# Fitting a minibinder to a ribonuclease P protein

A phenylalanine sits exposed on a helix of the target, beside a sheet bearing tyrosine and valine and among many lysines and arginines. The target is the ribonuclease P protein component of Parcubacteria group bacterium ADurb.Bin016, and the binder is a helical protein of 78 residues.

Target sequence: MLKKQYHLTKKKDFNRLFKAAETKYYGKLIGVRVVTNGLNYNRFGFIVSRRYCRLATERNLIKRRLASIVKENLCKMVKGYDIVIVVIAPYSLLKFDDLQQELIKAWKKLKLIV

Starting binder: DEEDEEEEREDMEAMVGFLLSNADNFKSVEAVAKEIYEIFKDDGVSPKEMIKLLEEMAEELDDPYAEEILEALRKILA

Here is the predicted structure of the unmutated complex.
Amino acid sequence: MLKKQYHLTKKKDFNRLFKAAETKYYGKLIGVRVVTNGLNYNRFGFIVSRRYCRLATERNLIKRRLASIVKENLCKMVKGYDIVIVVIAPYSLLKFDDLQQELIKAWKKLKLIV
Amino acid sequence: DEEDEEEEREDMEAMVGFLLSNADNFKSVEAVAKEIYEIFKDDGVSPKEMIKLLEEMAEELDDPYAEEILEALRKILA
């Protein structure tokens, strides 16, 4: 489980990320936005809307899958960034392996994994 | 409960902010406005409130596509 200190939870944090338009990934399953945070660790926000996952149980499951993938890769990631991961595909397409493959691809493109 | 509803509202607003900031990834301004409309609709936001919320979010983000997206949303609501 990803520790609470690694979570982004406030609206002002998300707005700061979205204003930083030049550091972004827009894929088939997920979008990713990244901004420097001045800390010695990364923080993550997970956005899953009712538009893509209608049931609260679905949204919670997808957020847990994303957090699990982050935890597995945390030690390999470049530190000092706030990162928001946004789901942009319907629940039926959001299998763990597919999410993992696209997240790793996104992080490589964003220079977050060496 | 009320905490779950607040989280869902924050997720909806964050999703709209994400779409505004990625408008250049859509085929057209109309396409992004349509997606924003559907997100608002799925969360039960009234048409009048949709315009107010989008104006506020676009201002907070200094969004370069704000006027075009708002115009497209107004056409959808007309």

Nothing here is measured in a lab: every structure and outcome is computed. Each candidate alters the best design so far, and its substitutions, always in the binder, carry forward only if it improves on that design.

## Helix 1 and the target's arginines

Binder E8 forms salt bridges with target R50 and R59, G17 grazes target F18, and E60, in helix 3, hydrogen-bonds to target N15. Will E8→Y, G17→Y and E60→S let the binder engage more strongly?

Result: No, about as strongly, by prediction. Y8 lies against both arginines and hydrogen-bonds to R59, Y17 meets target F18, and S60 loses the bond to N15. Gains and losses may cancel.

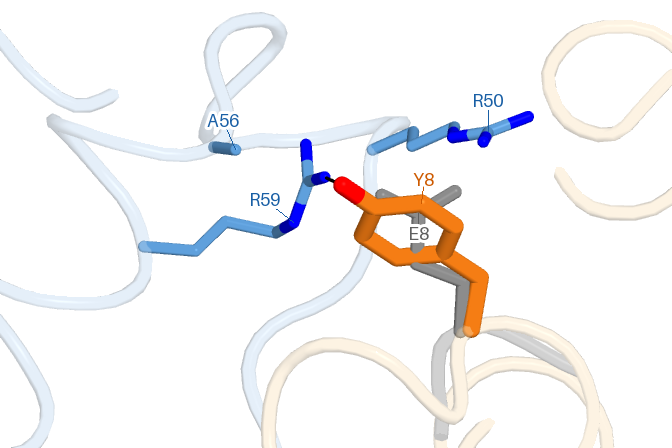
E8→Y near target R50, A56 and R59, with the old side chain gray, the new one orange and target residues blue. Throughout, dashed lines are the polar contacts of just the one model drawn; only those that persist from model to model count as bonds in the text.

How does E8→A alone, giving up those salt bridges, affect the thermodynamic favourability of binding?

Result: It is predicted to go up, and A8 is kept. Alanine hardly reaches the arginines, but binder E5 now pairs with target R50, and binder D11 rests on target V48 and hydrogen-bonds to its backbone. A small side chain may let helix 1 settle better than glutamate or tyrosine does.

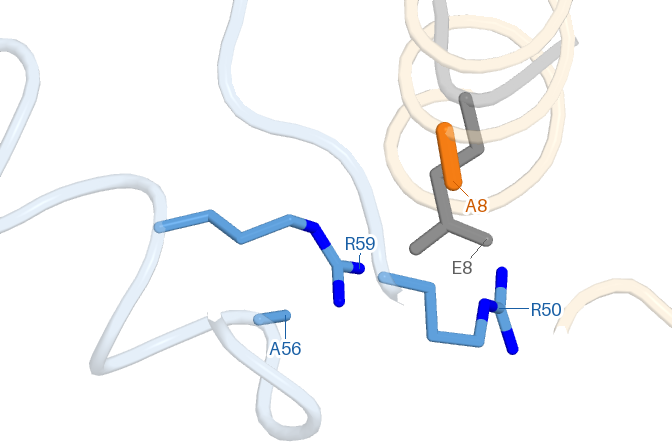
E8→A near target R50, A56 and R59.

## The flanks at target R51 and Y26

Binder I39, in helix 2, rests against target R51. Is I39→Y positive, negative or null for affinity?

Result: Negative, by prediction. Tyrosine reaches target S49 and Y52 as well, but binder M15 loses S49 and binder E35 loses its hydrogen bond to Y52. The ring probably displaces its neighbours.

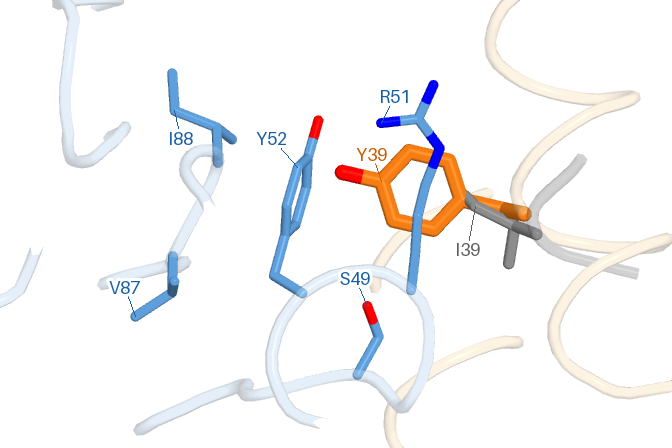
I39→Y among target S49, R51 and Y52.

Binder N25, at the end of helix 1, leans on target Y26. What is the likely effect of N25→Q?

Result: No real change in predicted binding. Glutamine keeps the same contact, suggesting that either amide can cover the ring.

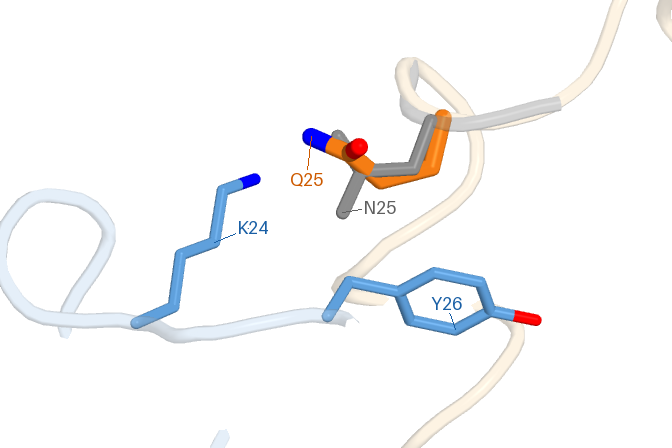
N25→Q beside target K24 and Y26.

Binder E7 pairs with target K63, D24 pairs with target K24, and E38 lies along target R51. What binding outcome follows from E7→D, D24→R and E38→K?

Result: Impaired binding is predicted. Both salt bridges vanish, K38 puts positive charge beside R51, and binder N25 and F26 leave target Y26. Adding positive charge against a basic surface is a plausible cause, though the shortened D7 may contribute.

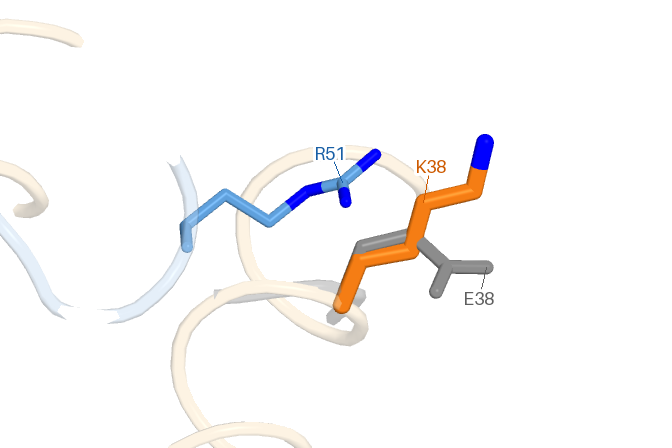
E38→K next to target R51.

## The charged rim and the central patch

Binder E13 forms a salt bridge with target K11. Will E13→D make the binder engage more strongly?

Result: No, about as strongly in the model. The shorter acid loses K11, and binder D11 loses its backbone hydrogen bond to target V48. Neither link seems essential; water competes well for exposed polar groups.

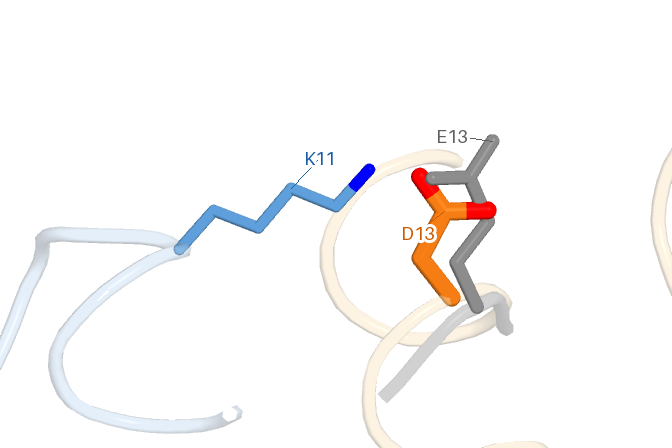
E13→D near target K11.

Binder F18 nestles among target F18, Y26, G31, R33 and V86, while D42 and D43 pair with target R51 and R50. What do F18→Y, D42→N and D43→E do to the favourability of binding?

Result: It goes down in the prediction. Y18 loses target Y26 and G31, and N42 cannot form a salt bridge, though E43 keeps its own. Either a poorly accommodated hydroxyl or the missing charge could be responsible.

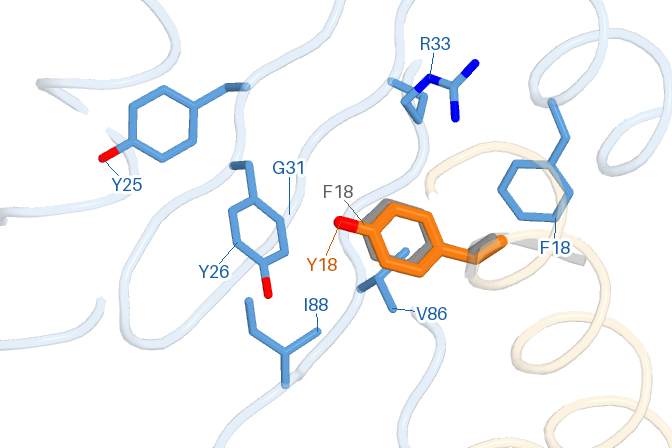
F18→Y among target F18, Y26, G31, R33 and V86.

Binder E35, like D42, pairs with target R51, and it also hydrogen-bonds to target Y52. How do F18→R in the central patch, E35→A and D42→L rate for affinity?

Result: Strongly negative, by prediction. The binder has no reliable placement, so new contacts cannot be read. Forcing a positive charge into a greasy patch beside target R33 should be costly, as should stripping acids from R51.

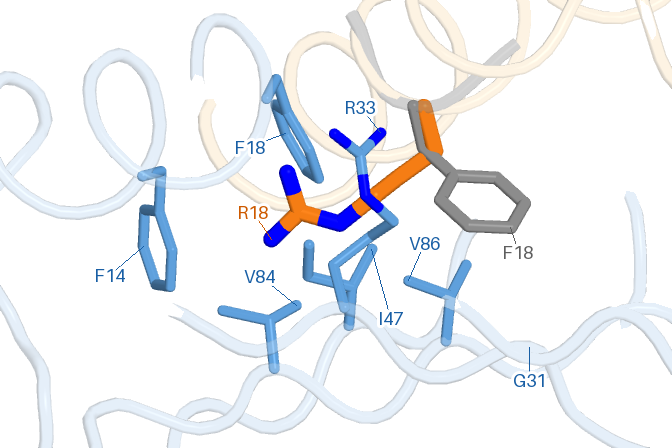
F18→R laid onto the earlier design's pose, near target F18, R33 and V86.

Binder E38 and I39 both touch target R51, and D43 pairs with target R50. What is the likely effect of E38→D, I39→Y and D43→Q?

Result: A large predicted loss in binding, leaving the pose uncertain. Y39 is already unfavourable alone, and shortening one acid while neutralising another may compound the damage.

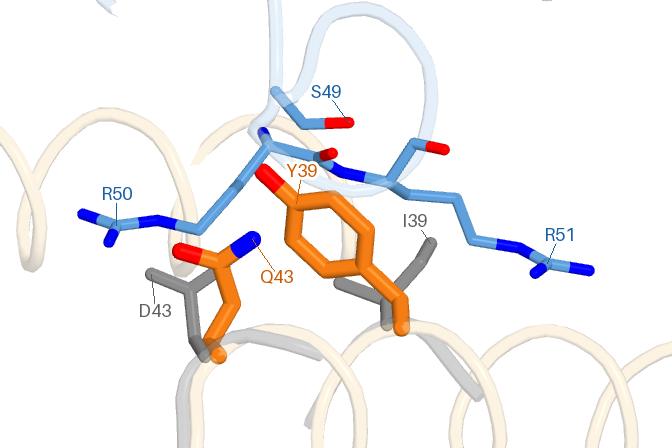
I39→Y and D43→Q laid onto the earlier design's pose, near target S49, R50 and R51.

## Helices 1 and 3 around target F18

Binder D11 touches target I47 and V48 and pairs with K63. Binder S21 touches target F18 and hydrogen-bonds to R33, while E60 skims target K11, N15 and K19. How does binding fare with D11→G, S21→Q and E60→R?

Result: It is predicted to be greatly impaired. Glycine gives up the packing and salt bridge, Q21 loses the bond to R33, and R60 brings positive charge near K19. Any of these could matter.

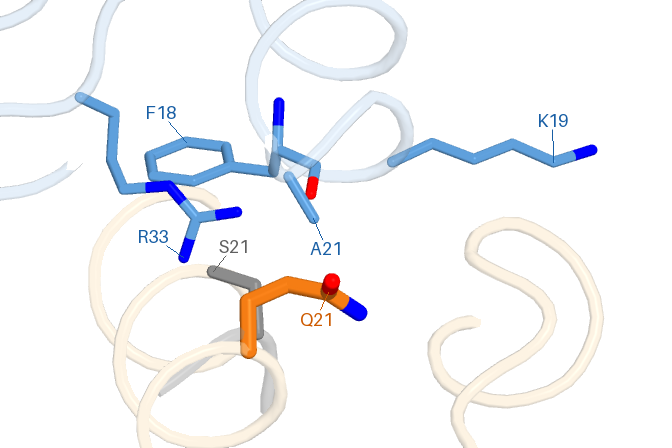
S21→Q near target F18, K19 and R33.

Binder D62, in a loop, now only brushes target K19. Will D62→N strengthen engagement?

Result: No, the predicted strength is about the same. N62 makes no lasting contact, and binder L61 slips off target F18. This marginal charge appears to contribute little.

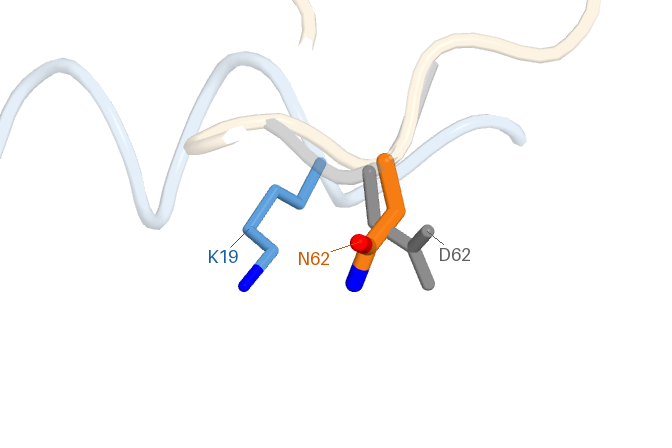
D62→N near target K19.

Binder D4 touches target A56, F18 fills the central patch, and I39 rests on target R51. How do D4→N, F18→L and I39→T affect the favourability of binding?

Result: It drops sharply in the prediction, and no trustworthy pose emerges. Leucine lacks the ring's broad face and threonine is more polar than isoleucine, but their effects cannot be separated from each other or from the lost acid.

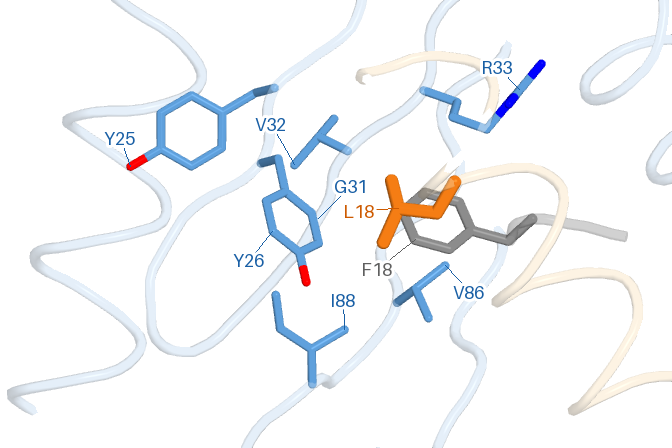
F18→L near target Y26, G31, R33 and V86.

Binder G17 grazes target F18, loop residue F26 touches target Y26, and L61 lies against target N15, F18 and K19. Are G17→A, F26→L and L61→W together positive, negative or null for affinity?

Result: Negative, as modelled. A17 rests on target F18, and L26 and W61 keep the old partners, yet binder D24 and N25 lose target K24 and Y26. The altered bulk may shift the end of helix 1.

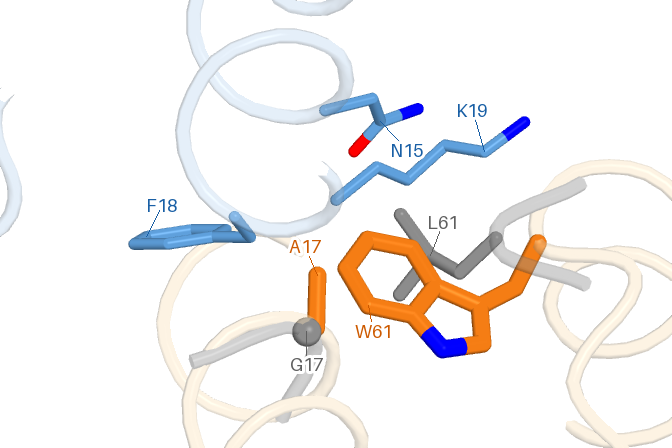
L61→W and G17→A around target N15, F18 and K19.

## Along helix 1 and across to helix 2

Binder A8 skims target R50 and R59, N25 leans on target Y26, and K48 has no lasting target contact. What is the likely effect of A8→E, N25→P and K48→A?

Result: A predicted loss in binding. E8 regains its salt bridge to R59, but binder E5 loses target R50 and D11 loses its bond to target V48, undoing gains seen with alanine. P25 leaves Y26 and may also distort the helix end.

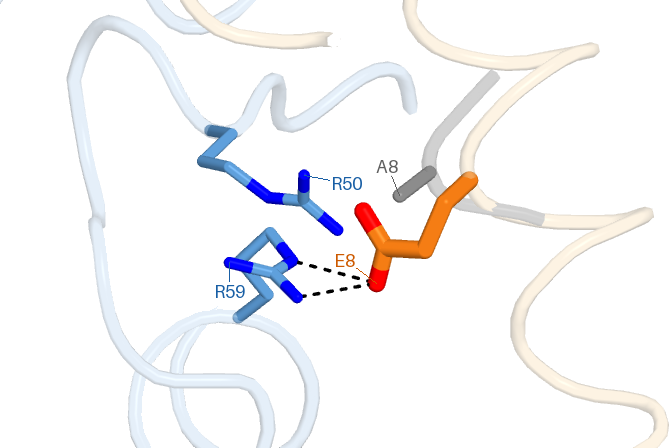
A8→E near target R50 and R59.

Binder S21 hydrogen-bonds to target R33, D24 pairs with target K24, and E60 lies loosely near target K19. How does binding fare with S21→N, D24→W and E60→D?

Result: Impaired binding is predicted. N21 bonds to R33 only through a backbone contact, tryptophan scarcely meets K24, and D60 stays peripheral. Weaker polar links at the end of helix 1 are a possible cause.

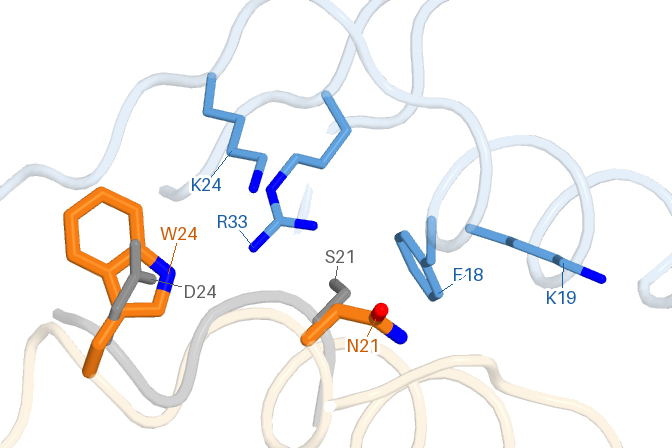
S21→N and D24→W near target F18, K24 and R33.

Will I39→N, replacing the nonpolar contact with target R51, let the binder engage more strongly?

Result: No, less strongly, by prediction. Asparagine hydrogen-bonds to target S49 and the backbone of R50 and R51, but the packing on R51 goes, and binder E5 and D11 lose contacts. The new bonds may not repay the cost of taking an amide out of water.

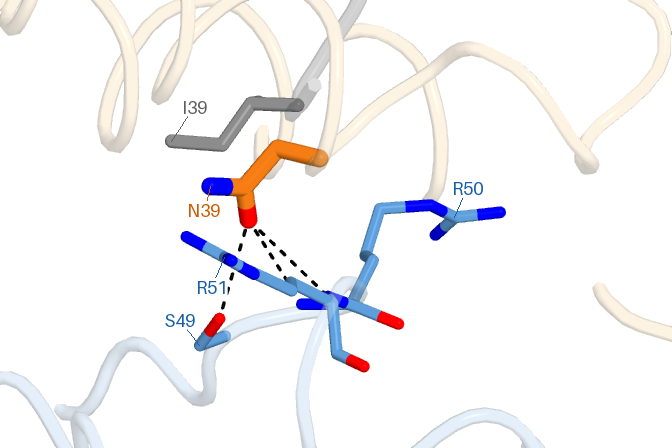
I39→N beside target S49, R50 and R51.

Binder E5 pairs with target R50, A14 touches target I47, and F18 occupies the central patch. What happens to the favourability of binding with E5→M, A14→I and F18→M?

Result: It is predicted to fall steeply. M5 loses the salt bridge, I14 spreads onto target F14 and F18, and M18 keeps most of the patch but loses target R33. Crowding at position 14 and the missing ring are both plausible causes.

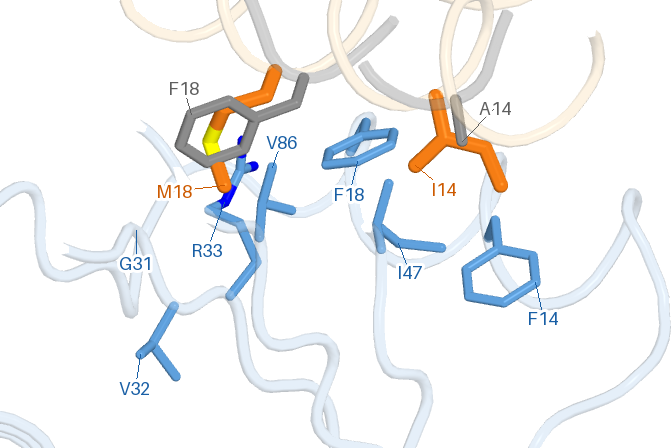
F18→M and A14→I among target F14, F18, R33, I47 and V86.

Binder A14 touches target I47, N25 touches target Y26, and A66, in helix 4, makes no lasting target contact. How do A14→G, N25→Q and A66→G rate for affinity?

Result: Positive in the prediction, and all three are kept. G14 only grazes the target, Q25 stays on Y26, and G66 remains out of contact. N25→Q alone changes little, which points toward the glycines, but the contacts do not explain the gain.

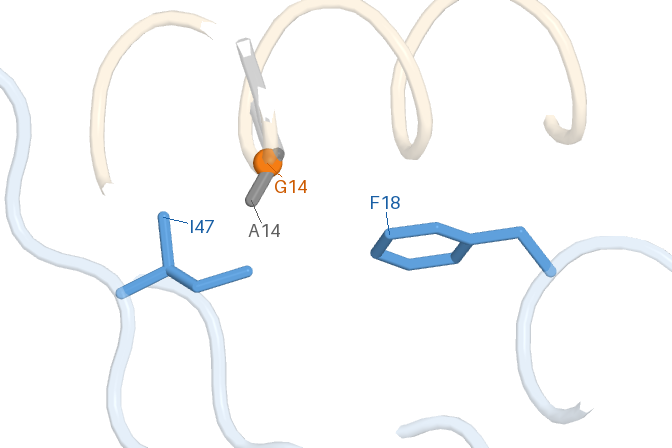
A14→G near target F18 and I47.

Binder S21 touches target F18 and bonds to R33, N22 leans on target Y26, and I39 rests on target R51. What is the likely effect of S21→T, N22→S and I39→V?

Result: A predicted gain in binding, and these are kept too. T21, S22 and binder F18 all hydrogen-bond to target R33, while V39 preserves the packing on R51. The richer network around R33 may help, though no substitution is isolated.

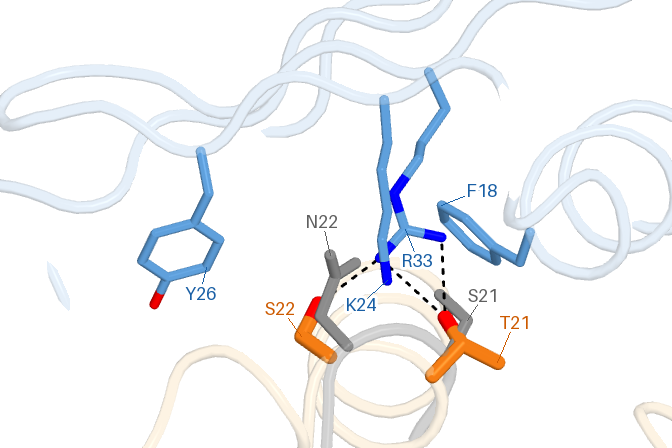
S21→T and N22→S near target F18, K24, Y26 and R33.

## The whole interface

The best design overall carries E8→A, A14→G, S21→T, N22→S, N25→Q, I39→V and A66→G. It is predicted to bind far better than the starting design, with a confidently modelled interface.

Final binder: DEEDEEEAREDMEGMVGFLLTSADQFKSVEAVAKEIYEVFKDDGVSPKEMIKLLEEMAEELDDPYGEEILEALRKILA

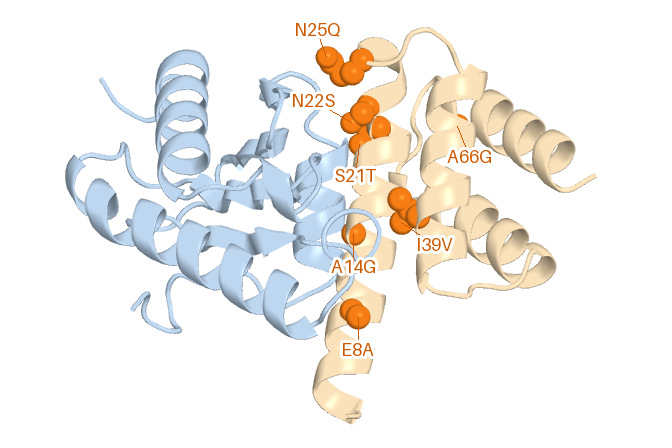
The final complex, with the target pale blue, the binder pale orange and side chains that differ from the start as orange spheres.

At the centre, the predictions favor phenylalanine at binder position 18, against target F18, Y26, G31, R33 and V86. Every candidate replacing it fares worse, though each also carries other substitutions. Binder M15 and L61 extend the nonpolar contact, and small hydroxyl side chains at 21 and 22 suit target R33.

Around that centre, the favored design places acids opposite the target's positive charges: binder E7 and D11 at K63, D24 at K24, E5 and D43 at R50, and E35 and D42 at R51. Binder positions 13 and 62 tolerate losing their lysine contacts.

The predictions also favor small residues at binder position 8 and possibly 14, and a compact nonpolar one at 39. They argue against tyrosine or asparagine at 39, against added positive charge facing this basic surface, and against extra contacts that cost neighbouring residues their own.